# Editing a nanobody against a NifU family protein

The surface that this nanobody came to cover was formed by two helical stretches and their neighbouring loops, where small and branched hydrophobic side chains lay among aspartates. It belonged to a NifU family protein from Actinomycetes, and the sequence used may represent a single domain.

Target sequence: MSTVDTTGQQTPAGDDQQVDEALQGLRDVLAADGYVLGWSRQGDAELVVQVAAGEGACEDCLVPETVMHAILTDALTSTPYSVARVELPAGAK

Starting nanobody (VHH): DVQLQASGGGSVQAGGSLRLSCVASQNSYPIIYSGWYRQVPGSQRERVALIMGRVSYSAGSVEGRFTISRDNAKNSIYLQMNNLKPEDSAVYYCRALIDELYWGQGTQVTVSS

Folding the sequences together gives this model.
Amino acid sequence: MSTVDTTGQQTPAGDDQQVDEALQGLRDVLAADGYVLGWSRQGDAELVVQVAAGEGACEDCLVPETVMHAILTDALTSTPYSVARVELPAGAK
Amino acid sequence: DVQLQASGGGSVQAGGSLRLSCVASQNSYPIIYSGWYRQVPGSQRERVALIMGRVSYSAGSVEGRFTISRDNAKNSIYLQMNNLKPEDSAVYYCRALIDELYWGQGTQVTVSS
């Protein structure tokens, strides 16, 4: 029973701790700007990364999708994972 | 205990340049992320540039006129601001993620036409 973890909210699991550690810095920065970073696995070693606007999000603080994709790809270079796509909230530029 | 010290603000005529500096007082940890933000009274803060890993970004609002850079040997982050416009007038803040997320103090930039 999944009361938590894979629907609408991402939490780390075993091998997934490597991803969470690689993304910790970006998660902290986004959280300070009012955004929640999540991710899910697509296939064996591809991630879909979601950024959601939370309470009080700073709309002018979010970077364009292509920049976010580059940042995420760079953050994950120490891991076997790649970023298949990034999902940003509406209004991101 | 890390402190970020921002400097380089001041008054400049439109079309001029300024270089902001942000120095970490001690860096026993790598700087994972750094950025520059600006704020005018009554508005939300705006991130105008960031650098994380090998990726840097400047906001579309600054139209390629601002460049962030990092000098790890000096524990310093810079913002080069060129072709300044009156709309760039604001208090500028540096921010860095080291072992925690830190803010520098604001430095005022005033651009007169």
């Amino acid at each position: 029973m999944s009361t938590v973890d894979t629907t609408g909210q991402q939490t780390p699991a075993g091998d997934d701790q490597q991803v969470d550690e690689a993304l910790q810095g970006l998660r902290d920065v986004l959280a300070a700007d009012g955004y929640v970073l999540g991710w899910s696995r697509q296939g064996d070693a591809e991630l879909v990364v979601q950024v959601a606007a939370g309470e009080g999000a700073c709309e002018d603080c979010l970077v364009p999708e292509t920049v976010m994709h580059a940042i995420l790809t760079d953050a994950l270079t120490s891991t076997p994972y790649s970023v298949a796509r990034v999902e940003l909230p509406a209004g991101a530029k | 205990d890390v402190q970020l010290q921002a400097s380089g603000g001041g008054s400049v005529q439109a079309g001029g340049s300024l270089r902001l500096s942000c120095v970490a007082s001690q860096n026993s940890y790598p700087i994972i992320y750094s950025g520059w933000y600006r704020q005018v009274p009554g508005s939300q803060r705006e991130r105008v540039a960031l650098i994380m890993g090998r990726v840097s970004y400047s906001a579309g609002s600054v139209e390629g006129r601002f460049t962030i850079s990092r000098d790890n040997a000096k524990n310093s982050i810079y913002l080069q601001m060129n072709n300044l416009k009156p709309e760039d007038s604001a208090v500028y803040y540096c921010r860095a993620l080291i072992d925690e997320l830190y803010w520098g103090q604001g430095t005022q930039v005033t651009v007169s036409s």

All structures and effects were computed, with each outcome derived by comparing predicted interfaces, and nothing was measured. Residues were numbered sequentially along each chain, without an antibody numbering scheme. Every design was made from the best one so far, called the parent, and its edits were carried forward only if it improved on that parent. The starting nanobody could not be placed on the target with confidence.

## Design 1: G53L

With G53L, binding to the target was predicted to be compromised. The edit put a bulky leucine in place of a CDR2 glycine, a residue that allows tight turns and takes up little room. Neither version had a reliable pose, so no contact could account for the decline.

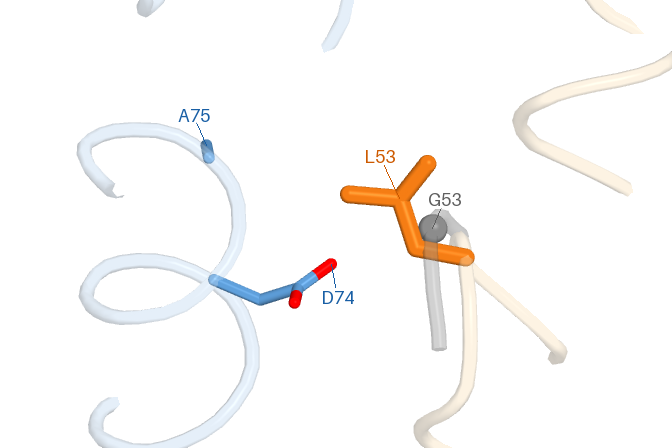
G53L is shown near target D74 and A75, with the old side chain gray, the new one orange and target residues blue, as in all the close-ups. Throughout, dashed lines are the polar contacts of just the one model drawn; the text follows the consensus of the predictions, so the two can differ.

## Design 2: L50F and L97I

Set against the parent, the pair L50F and L97I was predicted to perform worse. One edit introduced an aromatic ring in CDR2, and the other moved a side-chain branch closer to the backbone in CDR3. The binder's placement remained uncertain, and the two effects could not be separated.

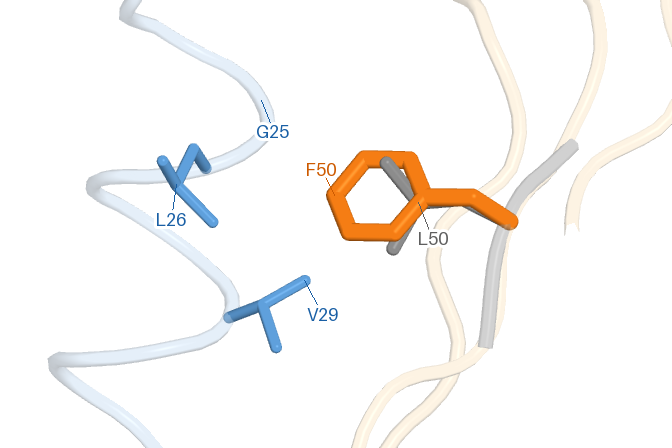
L50F is shown with target G25, L26 and V29, with the old binder laid onto the new pose.

## Design 3: L101F

When L101F was applied, contact with the target was expected to strengthen. A credible pose now emerged, with the new CDR3 phenylalanine lying against target D28, V29 and A32. Valine and alanine offer a low, nonpolar patch on a helix, which a flat ring may have covered better than leucine could. This design became the parent.

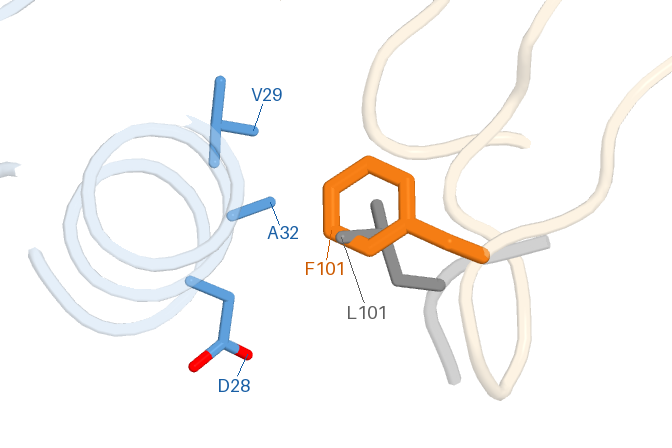
L101F is shown with target D28, V29 and A32.

## Design 4: Y57H

Following Y57H, the modelled complex was much less stable. In the parent, this CDR2 tyrosine rested on target V63, P64 and V67, where a loop runs into a helix. With histidine, the pose was no longer dependable. Aromatic rings pair well with proline and valine, and the smaller, more polar imidazole was probably a poor substitute on this hydrophobic patch.

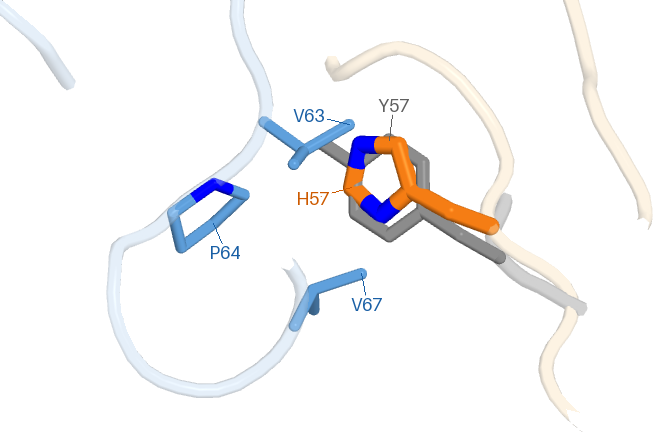
Y57H is shown with target V63, P64 and V67.

## Design 5: Y33E

The edit Y33E was predicted to improve binding. The CDR1 tyrosine had leaned against target V29, and the glutamate did the same, presumably through the nonpolar stem of its side chain. These contacts did not explain the gain. Y33E joined L101F in the parent.

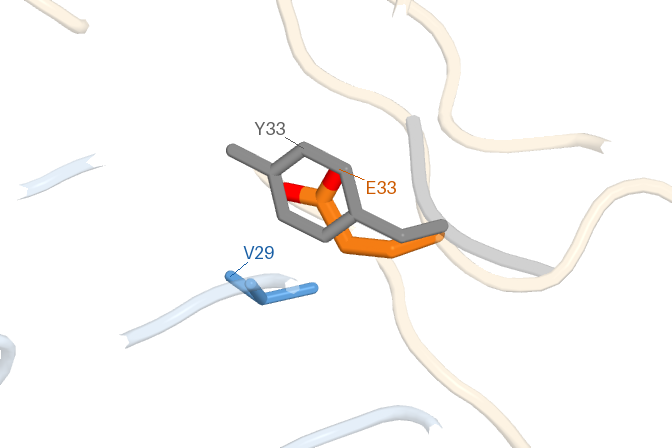
Y33E is shown with target V29.

## Design 6: G53E

In the predictions, G53E fell far short of the parent. The CDR2 glycine had just grazed target D74, and with glutamate the binder lost its well-defined placement. Repulsion between the two acids was plausible. However, uncharged leucine had also fared badly here, so a need for glycine's small size or backbone freedom fitted both results better.

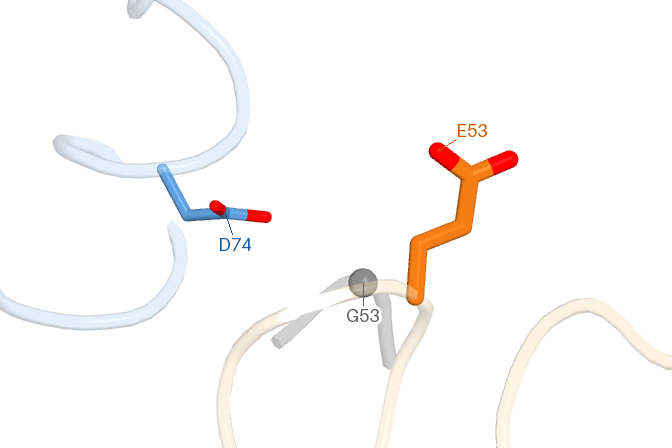
G53E is shown with target D74.

## Design 7: R54M and Y57G

With R54M and Y57G applied together in CDR2, contact with the target was expected to weaken sharply. Binder R54 had lain along target D74, forming a salt bridge and a backbone hydrogen bond with it. Methionine retained only the backbone bond. Glycine at 57 gave up the tyrosine's hold on target V63 and P64 and scarcely reached V67.

Elsewhere, binder Y37 gained a hydrogen bond to target D33 and contact with C61, while binder E46 met target D60. These additions evidently did not compensate, although the loss could not be apportioned between the edits.

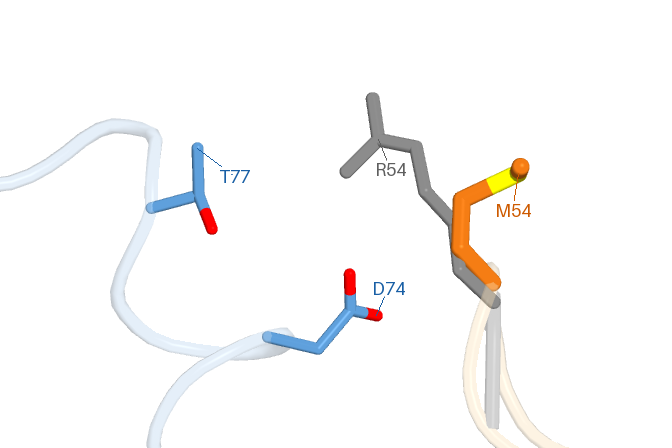
R54M is shown with target D74 and T77.

## Design 8: Y57H and L97Y

Following Y57H and L97Y, the complex was predicted to be far less stable. The parent had Y57 seated on target V63, P64 and V67, and CDR3 L97 in light contact with G25, D28 and V29. The variant had no trustworthy pose. Because Y57H alone had already had that effect, the design said little about tyrosine at 97.

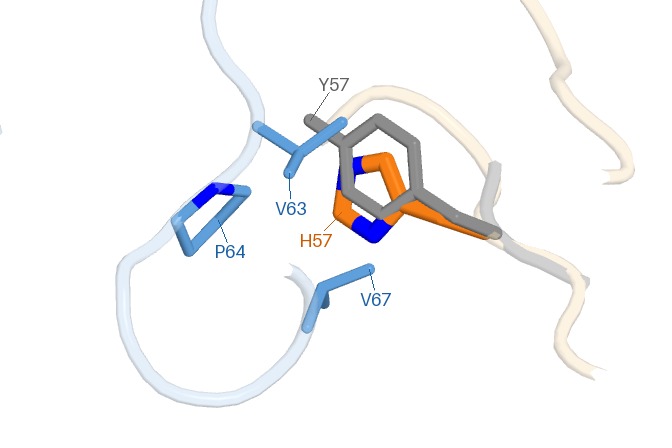
Y57H is shown with target V63, P64 and V67, with the variant laid onto the earlier design's pose.

## Design 9: Y57N and L97V

With Y57N and L97V, predicted binding was severely compromised. Asparagine put a short polar group where a ring had covered target V63, P64 and V67, while valine shortened a side chain that had only brushed G25, D28 and V29. The binder could no longer be placed reliably. Losing Y57 was the likelier cause, though this design did not isolate it.

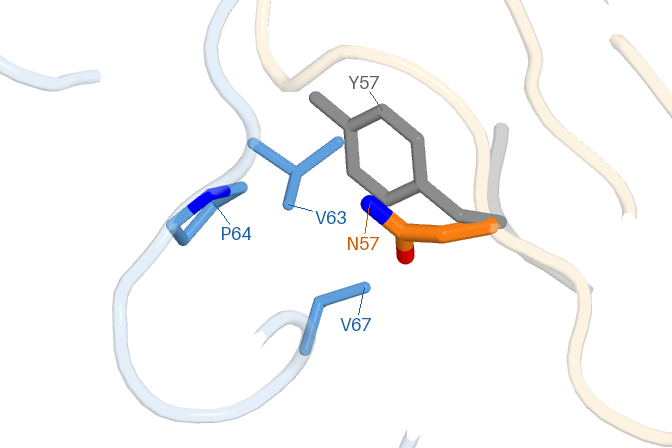
Y57N is shown with target V63, P64 and V67.

## Design 10: L97Y and E100G

The CDR3 pair L97Y and E100G was predicted to outperform the parent. Where leucine had skimmed target G25, D28 and V29, tyrosine settled against D28, V29 and A32. Binder F101 also reached target D33, while framework R47 lost its packing against target C61. Position 100 made no lasting contact as either residue.

The second ring offered a plausible explanation, since it covered the helix more fully. Yet glycine could also have relaxed the loop, or helped by removing a negative charge near an acidic target, so neither edit could take sole credit. Both passed into the parent.

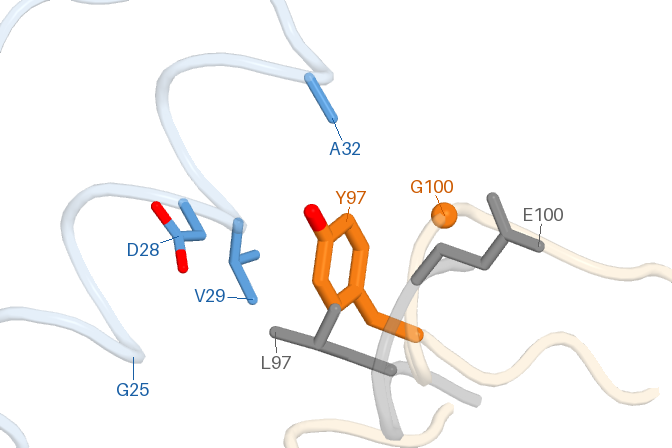
L97Y and E100G are shown with target G25, D28, V29 and A32.

## Design 11: I32E and L50M

When I32E and L50M were applied, contact with the target was expected to weaken greatly. In the parent, CDR1 I32 sat against target G25, and CDR2 L50 lightly touched V63 and I71. The variant adopted a different pose, with E32 against target V67 and M50 against L26 and V29. These contacts reflected a repositioned binder more than a local fit, and either edit might have caused the move.

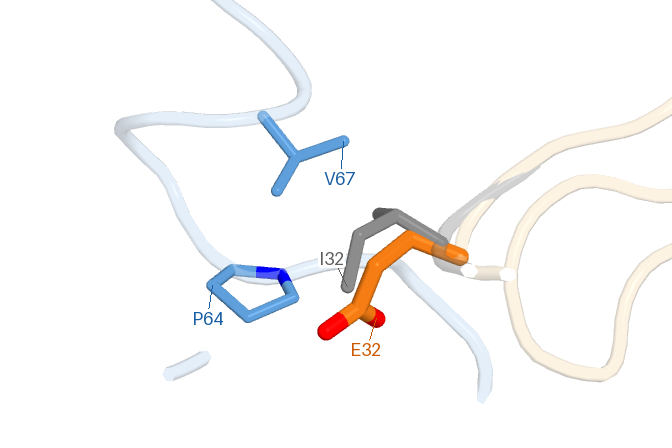
I32E is shown with target P64 and V67, with the old binder laid onto the new pose.

## Design 12: Y57S

Following Y57S, the computed complex was much less stable. The tyrosine's packing against target V63, P64 and V67 disappeared, and the binder shifted to another pose in which serine formed hydrogen bonds with target Q24 and D28. This suggested that the ring had helped to fix the binder's orientation, a role that a hydroxyl alone could not fill.

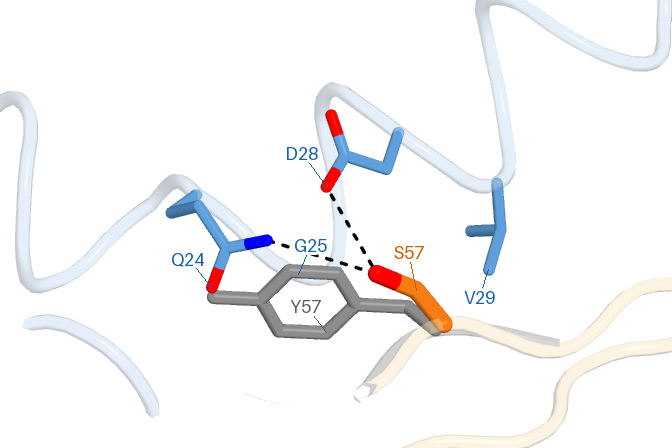
Y57S is shown with target Q24, G25, D28 and V29, with the old binder laid onto the new pose.

## Design 13: R54V and V55I

The CDR2 edits R54V and V55I were expected to impair binding severely. Valine at 54 kept the backbone hydrogen bond and packing with target D74, but lost arginine's salt bridge to it and a hydrogen bond to T77. Isoleucine at 55 met the same target residues as valine had, A70, I71 and D74, and binder R47 regained contact with target C61. The missing polar interactions were the more evident explanation, although crowding by the larger isoleucine could not be excluded.

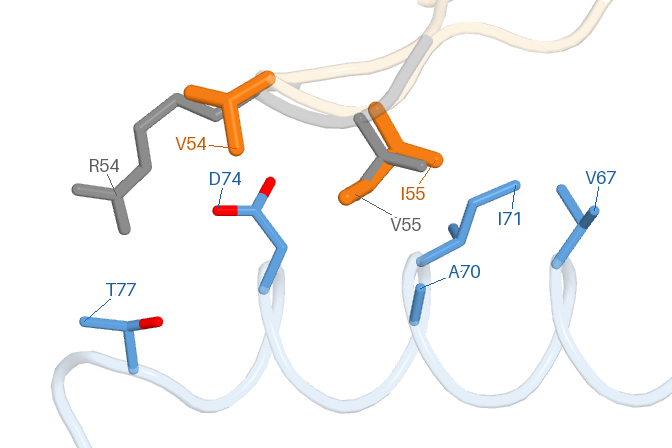
R54V and V55I are shown with target V67, A70, I71, D74 and T77.

## Design 14: I32K

Compared with the parent, I32K was predicted to bind less well. Lysine exchanged the isoleucine's contact with target G25 for a salt bridge to D28, and binder R47 again lay against target C61. A glycine leaves a shallow hollow in a helix surface that a hydrophobic side chain can fill. That fit may have been worth more than an ion pair competing with water.

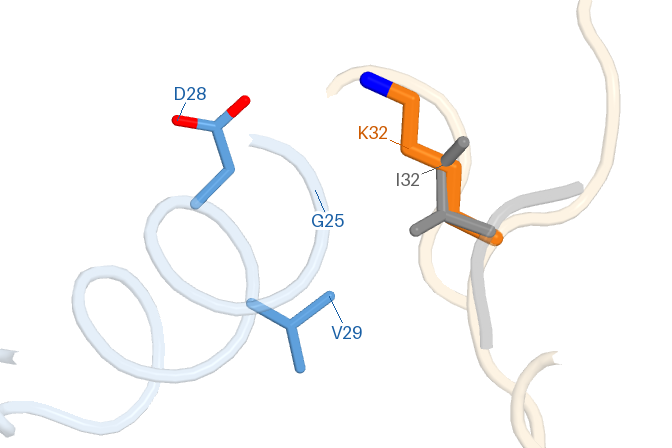
I32K is shown with target G25, D28 and V29.

## Design 15: Y57R

When Y57R was applied, contact with the target was expected to become far weaker. No convincing pose remained once the tyrosine was gone from target V63, P64 and V67. Arginine is long and has a flat tip, but its charge and flexibility probably suited this nonpolar patch poorly, even on a target rich in acids.

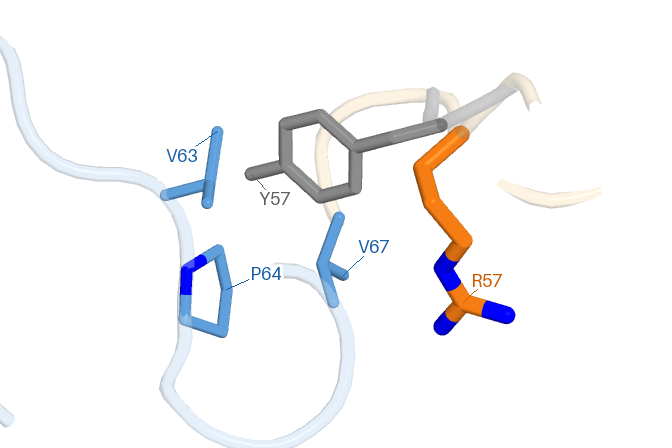
Y57R is shown with target V63, P64 and V67, with the variant laid onto the earlier design's pose.

## Design 16: I32N and L50P

Following I32N and L50P, the predicted complex was far less stable. The parent's contacts, I32 with target G25 and L50 marginally with V63 and I71, gave way to an uncertain pose. Asparagine removed hydrophobic surface, and proline may have distorted the strand leading into the CDR2 turn. Either could have been responsible.

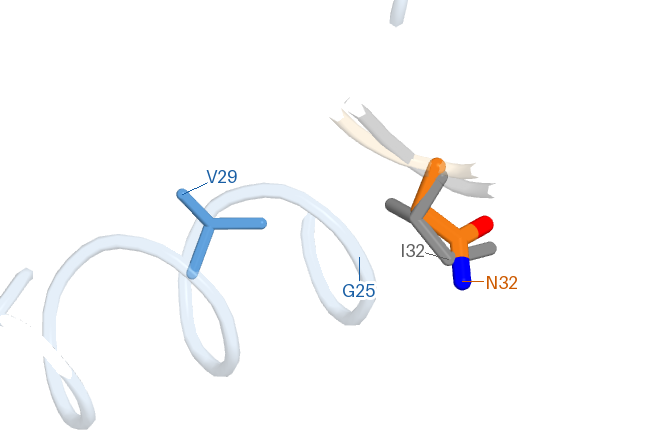
I32N is shown with target G25 and V29, with the variant laid onto the earlier design's pose.

## Design 17: Y57I

With Y57I, modelled binding was greatly reduced. Isoleucine preserved the hydrophobic character of the residue that had covered target V63, P64 and V67, yet the pose again became unreliable. Hydrophobicity alone therefore seemed insufficient, and the reach and flat face of tyrosine probably mattered too.

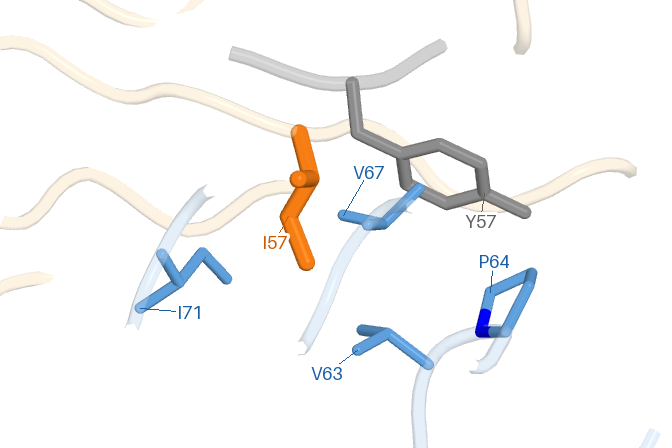
Y57I is shown with target V63, P64, V67 and I71.

## Design 18: Y97H

The edit Y97H was predicted to underperform the parent. Histidine stayed against target D28 and V29 but no longer reached A32. Binder F101 also lost target D33, while binder R47 regained packing against C61. Histidine thus shed contacts that had appeared in design 10, supporting the inference that a larger ring at 97 covered the helix better.

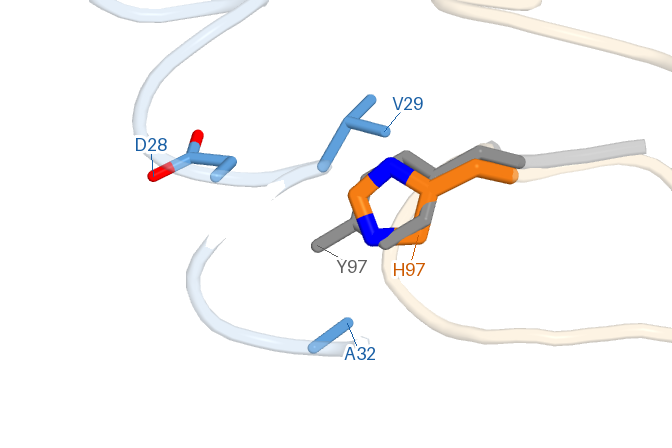
Y97H is shown with target D28, V29 and A32.

## The resulting nanobody

The best design overall was design 10, which carried Y33E, L97Y, E100G and L101F. It was predicted to bind far better than the starting nanobody, although its modelled interface reached only moderate confidence.

Final sequence: DVQLQASGGGSVQAGGSLRLSCVASQNSYPIIESGWYRQVPGSQRERVALIMGRVSYSAGSVEGRFTISRDNAKNSIYLQMNNLKPEDSAVYYCRAYIDGFYWGQGTQVTVSS

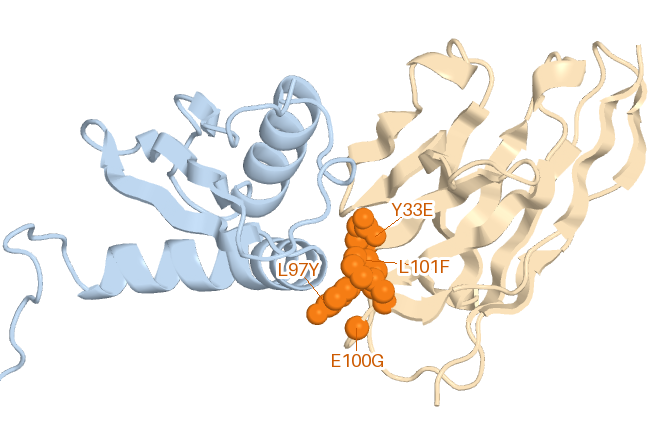
The whole final complex is shown with the target pale blue, the binder pale orange and the side chains that differ from the start as orange spheres.

## What the target wanted from a binder

The predictions favored large aromatic side chains on two patches of the target. Binder Y97 and F101 together covered the helix at D28, V29, A32 and D33, and Y57 covered V63, P64 and V67. Every design that replaced Y57 fared far worse, although phenylalanine and tryptophan were not tried there.

Around these rings, the predictions favored a hydrophobic I32 against target G25, glutamate over tyrosine at binder position 33, and glycine at 53. They also favored keeping R54 paired with target D74 and T77, though it was never changed alone. Binder V55 on target A70, I71 and D74, and M52 on L26 and I71, supplied further nonpolar packing. Binder R95 formed a salt bridge with target D33, and R47 made hydrogen bonds to the backbone of C61 and L62. M52, R95 and R47 were never edited, so their importance remained untested.

The modelled results argued against shrinking the rings, adding a side chain at 53, or trading hydrophobic fit for a new hydrogen bond or salt bridge. Edits at 50 appeared only in pairs, all unfavorable, leaving leucine the cautious choice. Overall, the predictions favored broad, close coverage of the target's nonpolar patches, with arginines meeting the neighbouring aspartates.